# An antibody Fv against a DUF1330 domain protein

The target was a DUF1330 domain-containing protein from Pseudomonadota.

Target sequence: MEKQTFMVVEATPNPENMEDLKTYGSQSYAILEKHGGVRVANYNVESVLGSGLDSGEKPALIGVFSFPSPEAIQNLLFNDPDYQKLVPFRDKGFKSIRFFVCSE

Starting Fv, numbered sequentially along each chain: VH: EVQLQQSGPVLVKPGASVKISCKASGYNITYQPMHWVRQSNGKSLEWIGRIIAGYGLISYKHNFKDKASLTVDKSSSTAYMELHSLTSEDSAVYYCARGLLGYWGQGTTLTVSS VL: QAVVTQESALTTSPGETVTLTCRSSTGAVGKKYFANWVQEKPDHLFTGLIAGTNYRIPGVPARFSGSLIGDKAALTITGAQTEDEAIYFCALQGASNVVFGGGTKLTVL

The two are predicted to dock like this:
Amino acid sequence: MEKQTFMVVEATPNPENMEDLKTYGSQSYAILEKHGGVRVANYNVESVLGSGLDSGEKPALIGVFSFPSPEAIQNLLFNDPDYQKLVPFRDKGFKSIRFFVCSE
Amino acid sequence: EVQLQQSGPVLVKPGASVKISCKASGYNITYQPMHWVRQSNGKSLEWIGRIIAGYGLISYKHNFKDKASLTVDKSSSTAYMELHSLTSEDSAVYYCARGLLGYWGQGTTLTVSS
Amino acid sequence: QAVVTQESALTTSPGETVTLTCRSSTGAVGKKYFANWVQEKPDHLFTGLIAGTNYRIPGVPARFSGSLIGDKAALTITGAQTEDEAIYFCALQGASNVVFGGGTKLTVL
Repeated sequence: MEKQTFMVVEATPNPENMEDLKTYGSQSYAILEKHGGVRVANYNVESVLGSGLDSGEKPALIGVFSFPSPEAIQNLLFNDPDYQKLVPFRDKGFKSIRFFVCSE
Repeated sequence: EVQLQQSGPVLVKPGASVKISCKASGYNITYQPMHWVRQSNGKSLEWIGRIIAGYGLISYKHNFKDKASLTVDKSSSTAYMELHSLTSEDSAVYYCARGLLGYWGQGTTLTVSS
Repeated sequence: QAVVTQESALTTSPGETVTLTCRSSTGAVGKKYFANWVQEKPDHLFTGLIAGTNYRIPGVPARFSGSLIGDKAALTITGAQTEDEAIYFCALQGASNVVFGGGTKLTVL
């Protein structure tokens, strides 16, 4: 019984840095694919409903990617120089971005 | 310019604990891995563990799980390694190293002597 | 537990090309691990040279390059210089762990 791993991405673009966002977006997916990542879904967030969550930035985007393992996600995010070169563009292009390591 | 400045040499007795610091400058310490490594008697390097403080991720080599505790003080840009229950076998030079192991601290000599 | 094996010592001459290798007991390098190369010079001076198997760290001279040769990681110094005399460690970086080799002492005569 093997659990499927997902990376759920919660992000808010920075409209003042759209070039950085485009640079990150145009190059990051190929690197995710190198680590076995596959895009499952992308959503635009219309609204956030609920309680206890009022102090942070509201996400504008939800991305869902399948990965072979949690280890593949860590290798992508922390150990791959190709991805590390994109981190400055990511950090300028988004006001916030969070990576949730999930299982079914 | 990335720099990692470690605390000075330490001489302690067996059974003691020690806390070694690694002050980072030239980058944001919070979201980059910080590795800790030791070199005993000028021999091979031994990886101790890694912390990514902003993500709450800490990993240790198995034999260091009860020996070392890794933390980061984000406000001072300083990583810490606390070593517990020291024995003479823990005498070594201890290093911090950033993420991809490109940048290293100058080392902290720990001597455990009865 | 992974064991990382390197040549214990190599000798070269200024201007020569020399290749250091790094092998893992648990599998081919580049499948589960990135290979990183670190140089130790006298007085415990450690400097990273290569990360991600083939990425040269900024500021590292172009004569240093990283690659895969068969099931091994390789550090190649093209046109060795006398200041390259040092100990070179291979570090195999997995998702949440690192395993160092024993180091290769390079002598440049």

All structures and binding effects described here were predicted by computation, not measured.

## CDR-H2 and the VL loops

For design 1, VH I52W with VL F34T, predicted binding was far lower than for the starting Fv. VH Ile52 in CDR-H2 had rested against target Phe78, and VL Phe34 in CDR-L1 against target His35, Asn79 and Asp80. The variant could not be placed reliably. Tryptophan may have crowded one site, or threonine underfilled the other.

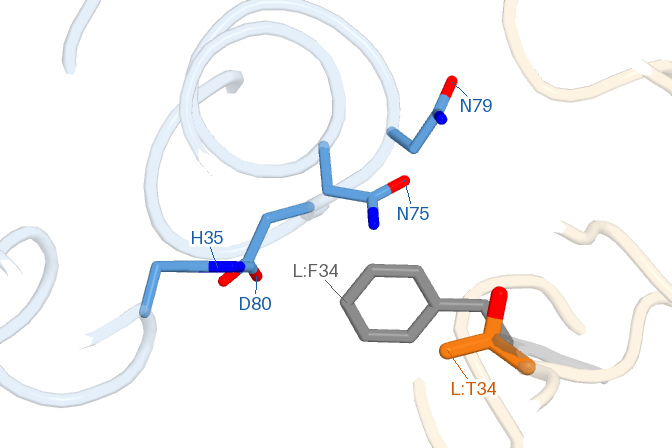
VL F34T, overlaid on the earlier pose near target His35, Asn75, Asn79 and Asp80, with the old side chain gray, the new one orange and target residues blue. The close-ups each come from a single predicted structure, whose polar contacts are dashed; the text goes by what most predictions agree on, which may be fewer bonds.

With VL F34N and VL A95S, design 2 was expected to bind much less tightly. Besides replacing the Phe34 ring, it altered CDR-L3 Ala95, which had touched target Glu71 and hydrogen-bonded through its backbone to target Asn75. No dependable binding geometry emerged. Both mutations added polarity, possibly where nonpolar contact served better.

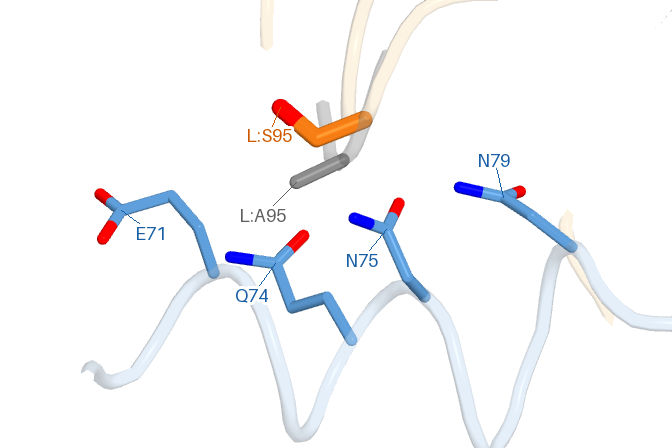
VL A95S with target Glu71, Gln74, Asn75 and Asn79.

Design 3 carried VH R50L and VL A51L; its modelled binding was sharply diminished. Leucine could not reproduce the hydrogen bond from VH Arg50 to target Gln74, and it added bulk at framework VL Ala51, which had only grazed target Pro81. The complex was too uncertain to tell which mattered.

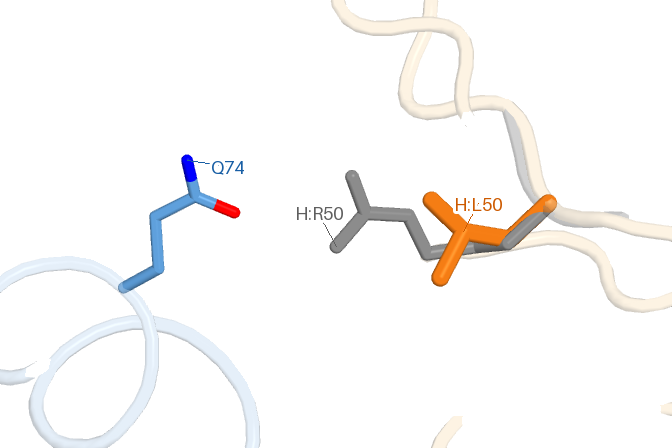
VH R50L, overlaid on the earlier pose beside target Gln74.

Where VH I52V and VH Y55F were made, in design 4, predicted affinity climbed. Both CDR-H2 positions stayed against target Phe78, although VL Ala95 lost its backbone hydrogen bond to target Asn75. Trimming a methyl group and a hydroxyl may have let the loop fit the target's ring more closely, but neither mutation was tested alone. This became the working design.

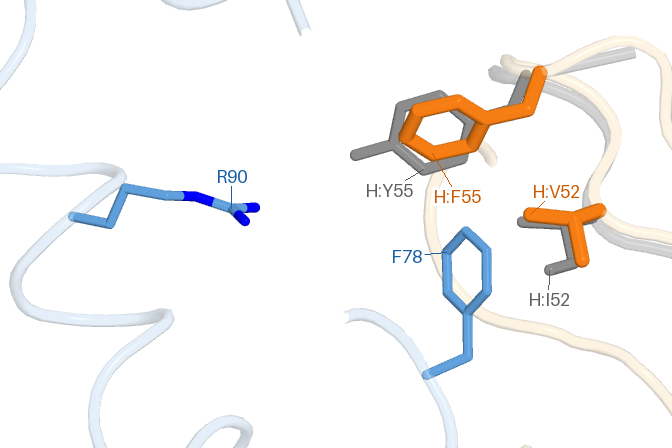
VH Y55F and I52V with target Phe78 and Arg90.

## Around target Asn79 and Gln74

For design 5, VL F34M, computed binding was about steady. Methionine kept the contact with target Asn79 but gave up those with target His35 and Asp80. A flexible, sizeable nonpolar side chain apparently could stand in for the ring. The working design retained Phe34.

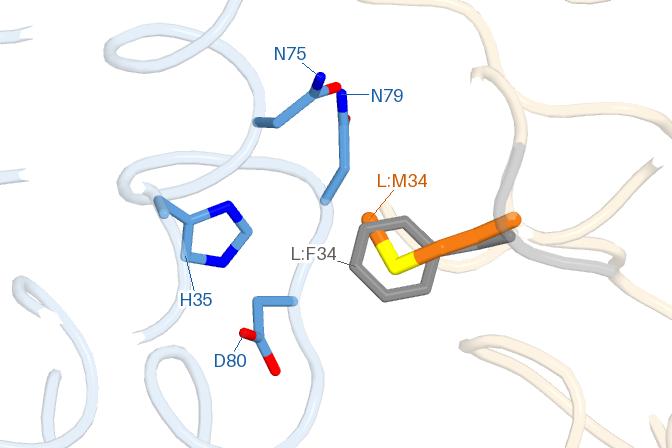
VL F34M with target His35, Asn75, Asn79 and Asp80.

With VH R50K, design 6 was expected to bind less tightly. Lysine kept the positive charge but scarcely reached target Gln74, and the hydrogen bond disappeared. Elsewhere, VL Phe34 gained contact with target Asn75, while VL Ala95 lost a backbone hydrogen bond to target Asn79. Arginine's longer reach and branched donor group probably mattered more than charge alone.

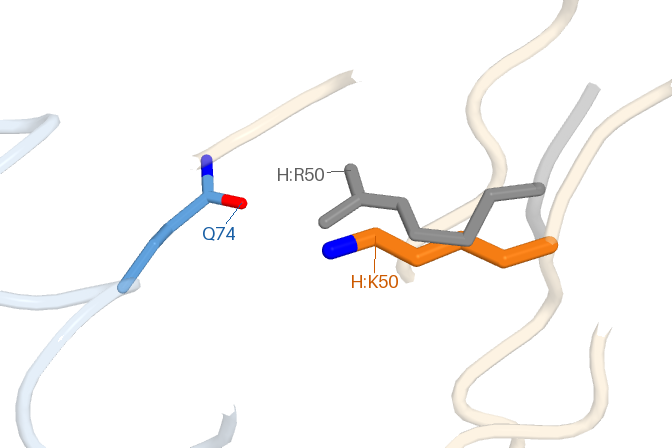
VH R50K beside target Gln74.

Design 7 combined VL A51I and VL G94S; predicted binding was greatly diminished, and the Fv found no credible position. Ala51 had lain at the fringe of target Pro81, while CDR-L3 Gly94 had made a backbone hydrogen bond to target Asn79. Isoleucine may have been too bulky, or serine may have disturbed a backbone shape that needed glycine.

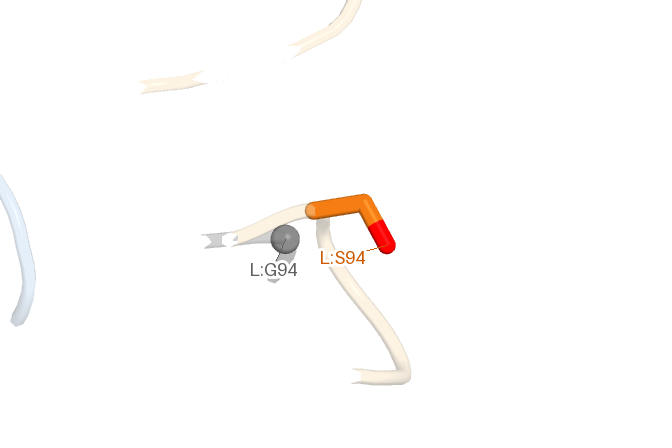
VL G94S, overlaid on the earlier pose, with no target residue near enough to be drawn.

Where VL F34Y and VL Q93H were made, in design 8, modelled affinity fell steeply. Both original residues had lain against target Asn79, with Phe34 also reaching target His35 and Asp80. The new arrangement was unresolved. An added hydroxyl or a rigid imidazole might have fitted poorly around this closely surrounded asparagine.

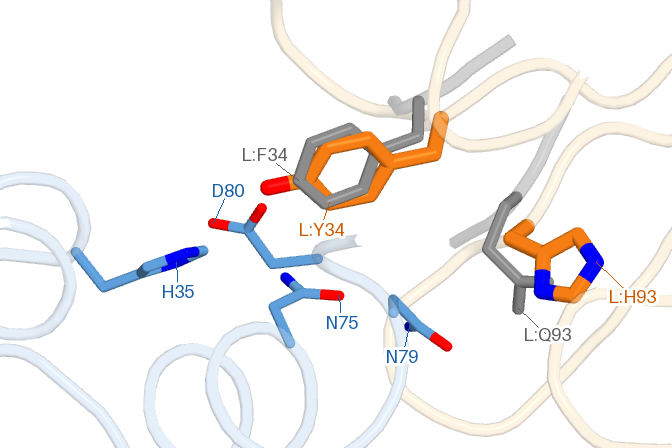
VL F34Y and Q93H with target His35, Asn75, Asn79 and Asp80.

## The site around target Phe78

For design 9, VH F55L with VL G52H, predicted binding was far lower. VH Phe55 had leaned on target Phe78, and VL Gly52 in CDR-L2 had just brushed target Pro81. One mutation removed an aromatic ring and the other introduced one where there had been no side chain. No trustworthy complex was obtained to separate their effects.

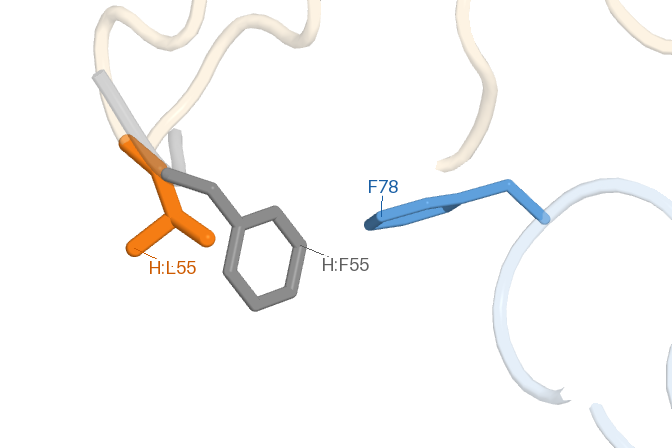
VH F55L, overlaid on the earlier pose beside target Phe78.

With VH Q32F and VH F55Y, design 10 was expected to bind much less tightly, and its placement was doubtful. Phenylalanine removed the hydrogen bond from CDR-H1 Gln32 to target Gln84, while tyrosine restored a hydroxyl near target Phe78. The starting Fv had accommodated Tyr55, so that reversion seemed unlikely to explain the whole loss.

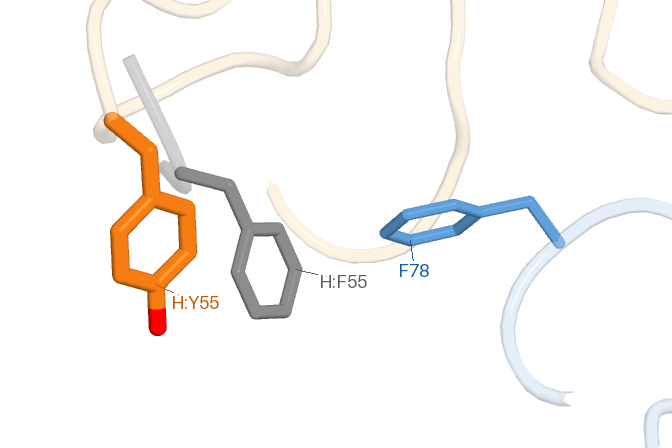
VH F55Y, overlaid on the earlier pose beside target Phe78.

Design 11 carried VH V52L alone; computed binding was severely diminished. Valine had sat against target Phe78, whereas leucine yielded no convincing complex. Valine and isoleucine, both accommodated here, branch at the beta carbon, and leucine branches farther out. The site therefore appeared to select for shape as well as hydrophobicity.

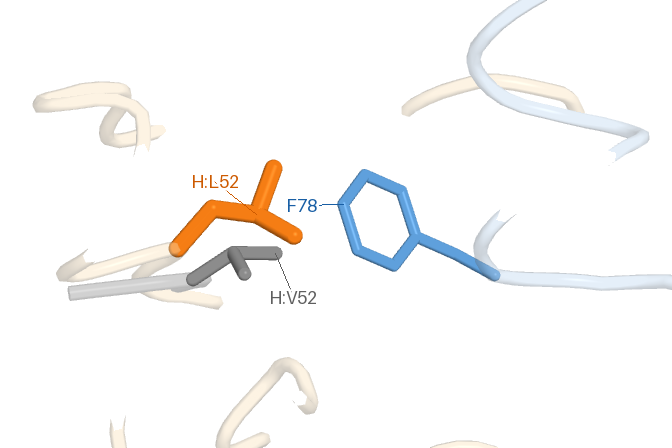
VH V52L beside target Phe78.

Where VH F55L was made alone, in design 12, predicted affinity dropped heavily, again without a settled geometry. This mutation was thus enough to produce a loss like that of design 9. Phenylalanine and tyrosine had both contacted target Phe78, suggesting that the position needed a broad aromatic face, which leucine lacks.

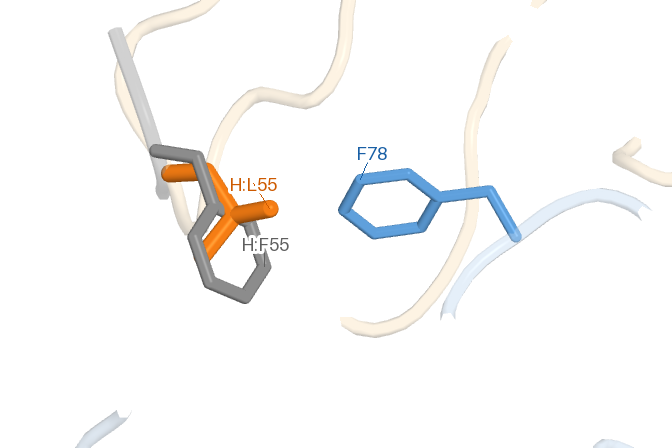
The single mutation VH F55L, overlaid on the earlier pose beside target Phe78.

## CDR-H1 and CDR-L2

For design 13, VH Y31S, predicted binding was higher. Tyr31 in CDR-H1 had made only glancing contact with target Phe78, whereas serine formed a hydrogen bond to target Asp91. The short side chain probably put its hydroxyl at a suitable distance from the carboxylate, at little cost in packing. Ser31 joined the working design.

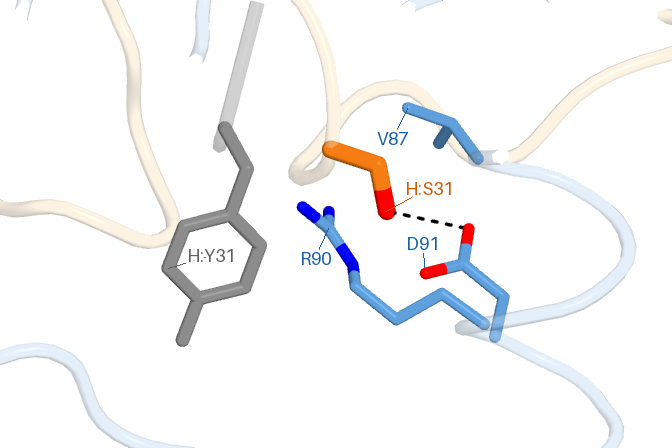
VH Y31S with target Val87, Arg90 and Asp91.

With VH Q32Y and VL Y55K, design 14 was expected to bind more tightly. VH Gln32 by then only skimmed target Gln84, but tyrosine lay against both Gln84 and Val87. In CDR-L2, VL Tyr55 had contacted target Pro81 and Lys85; lysine kept the Pro81 contact and made a salt bridge with target Asp82.

Added packing and complementary charge were both plausible contributors, and both mutations entered the working design. The result also cautioned against blaming design 10 simply on a ring at VH 32.

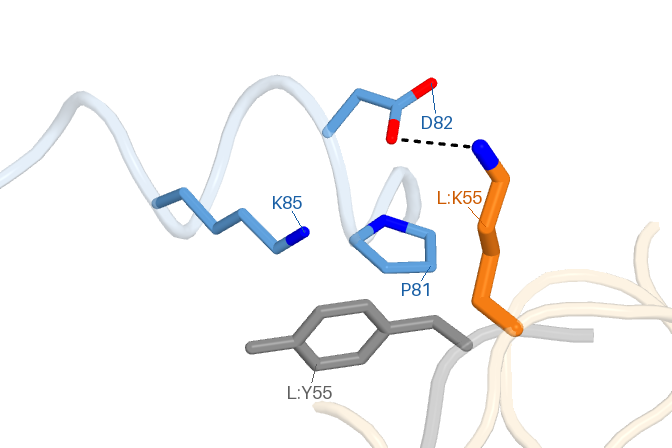
VL Y55K with target Pro81, Asp82 and Lys85.

## Contacts with target Phe78 and Pro81

Design 15 paired VH F55E with VL K32M; modelled binding was strongly diminished, with no reliable placement. VH Phe55 had contacted target Phe78 and Phe99, while VL Lys32 had only a marginal contact with target Asn75. Putting a carboxylate against two aromatic rings was the likelier cause, though the methionine could not be excluded.

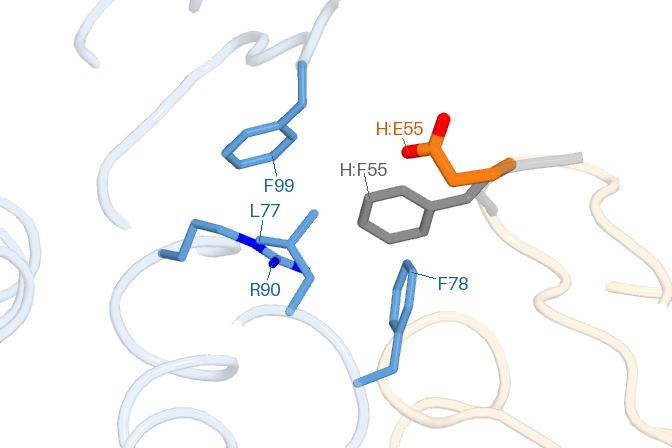
VH F55E, overlaid on the earlier pose near target Leu77, Phe78, Arg90 and Phe99.

Where VH L100K was made, in design 16, predicted affinity plunged. Leu100 in CDR-H3 had nestled against target Asn79, Pro81 and Gln84, and the lysine variant could not be positioned with any certainty. This site probably needed compact nonpolar bulk and offered little compensation for burying a charge.

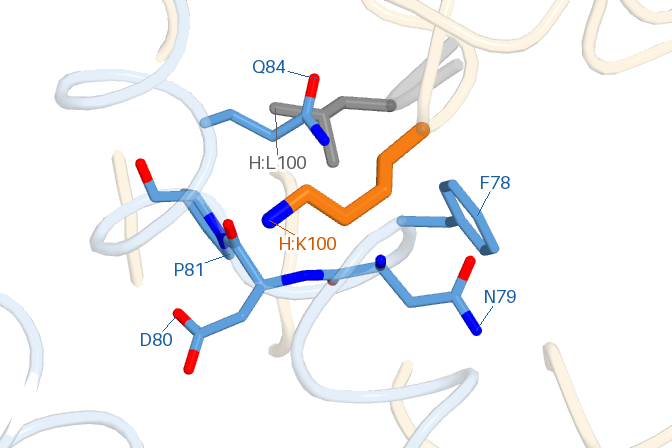
VH L100K, overlaid on the earlier pose near target Phe78, Asn79, Asp80, Pro81 and Gln84.

For design 17, VH V52P with VL K55R, predicted binding was far lower. Arginine preserved both the contact with target Pro81 and the salt bridge to target Asp82, and proline still touched target Phe78. However, VH Phe55 lost contact with target Phe78 and Phe99, and VH Leu57 with Phe78. Proline may have reshaped CDR-H2, although its effect was not isolated.

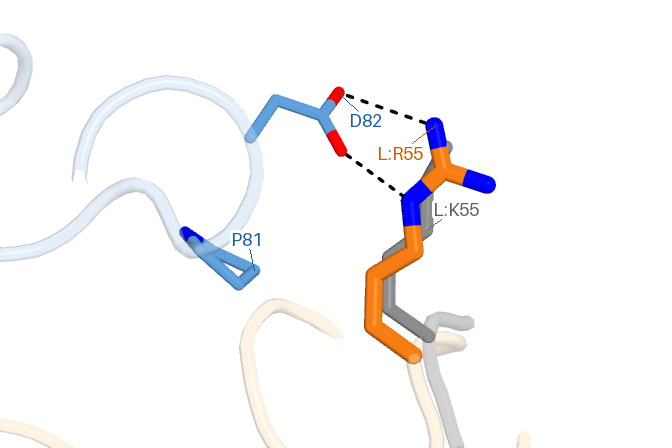
VL K55R with target Pro81 and Asp82.

## What this target wants from a binder

Design 14 was the best overall, with a confidently modelled interface and far better predicted binding than the starting Fv. It carried VH Y31S, Q32Y, I52V and Y55F, together with VL Y55K.

Final sequence: VH: EVQLQQSGPVLVKPGASVKISCKASGYNITSYPMHWVRQSNGKSLEWIGRIVAGFGLISYKHNFKDKASLTVDKSSSTAYMELHSLTSEDSAVYYCARGLLGYWGQGTTLTVSS VL: QAVVTQESALTTSPGETVTLTCRSSTGAVGKKYFANWVQEKPDHLFTGLIAGTNKRIPGVPARFSGSLIGDKAALTITGAQTEDEAIYFCALQGASNVVFGGGTKLTVL

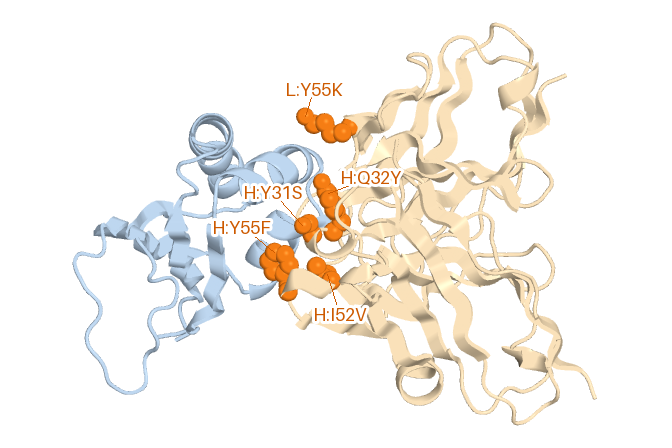
The whole final complex, with the target pale blue, the binder pale orange and side chains that differ from the start shown as orange spheres.

The predictions favored a closely fitted nonpolar surface around target Phe78, built from VH Pro33, Val52, Phe55 and Leu57. VH 52 suited a small beta-branched residue, and VH 55 an aromatic ring, which also reached target Phe99. Target Asn79 was the other focus, flanked by VH Leu100 and VL Phe34 (methionine served about equally there) and hydrogen-bonded by VL Gln93 and the backbones of VL Gly94 and Ala95.

Around these centers, the models favored VH Arg50 for target Gln74 and VH Ser31 for target Asp91. As a pair, they also favored VH Tyr32 against target Gln84 and Val87, and VL Lys55 opposite target Asp82.

The clearest substitutions to avoid, on these predictions, were leucine at VH 52 or 55 and lysine at VH 50 or 100. Tryptophan or proline at VH 52, glutamate at VH 55, polar residues at VL 34, larger residues at VL 51 or 52, and changes to CDR-L3 were also suspect, but appeared only in paired mutations.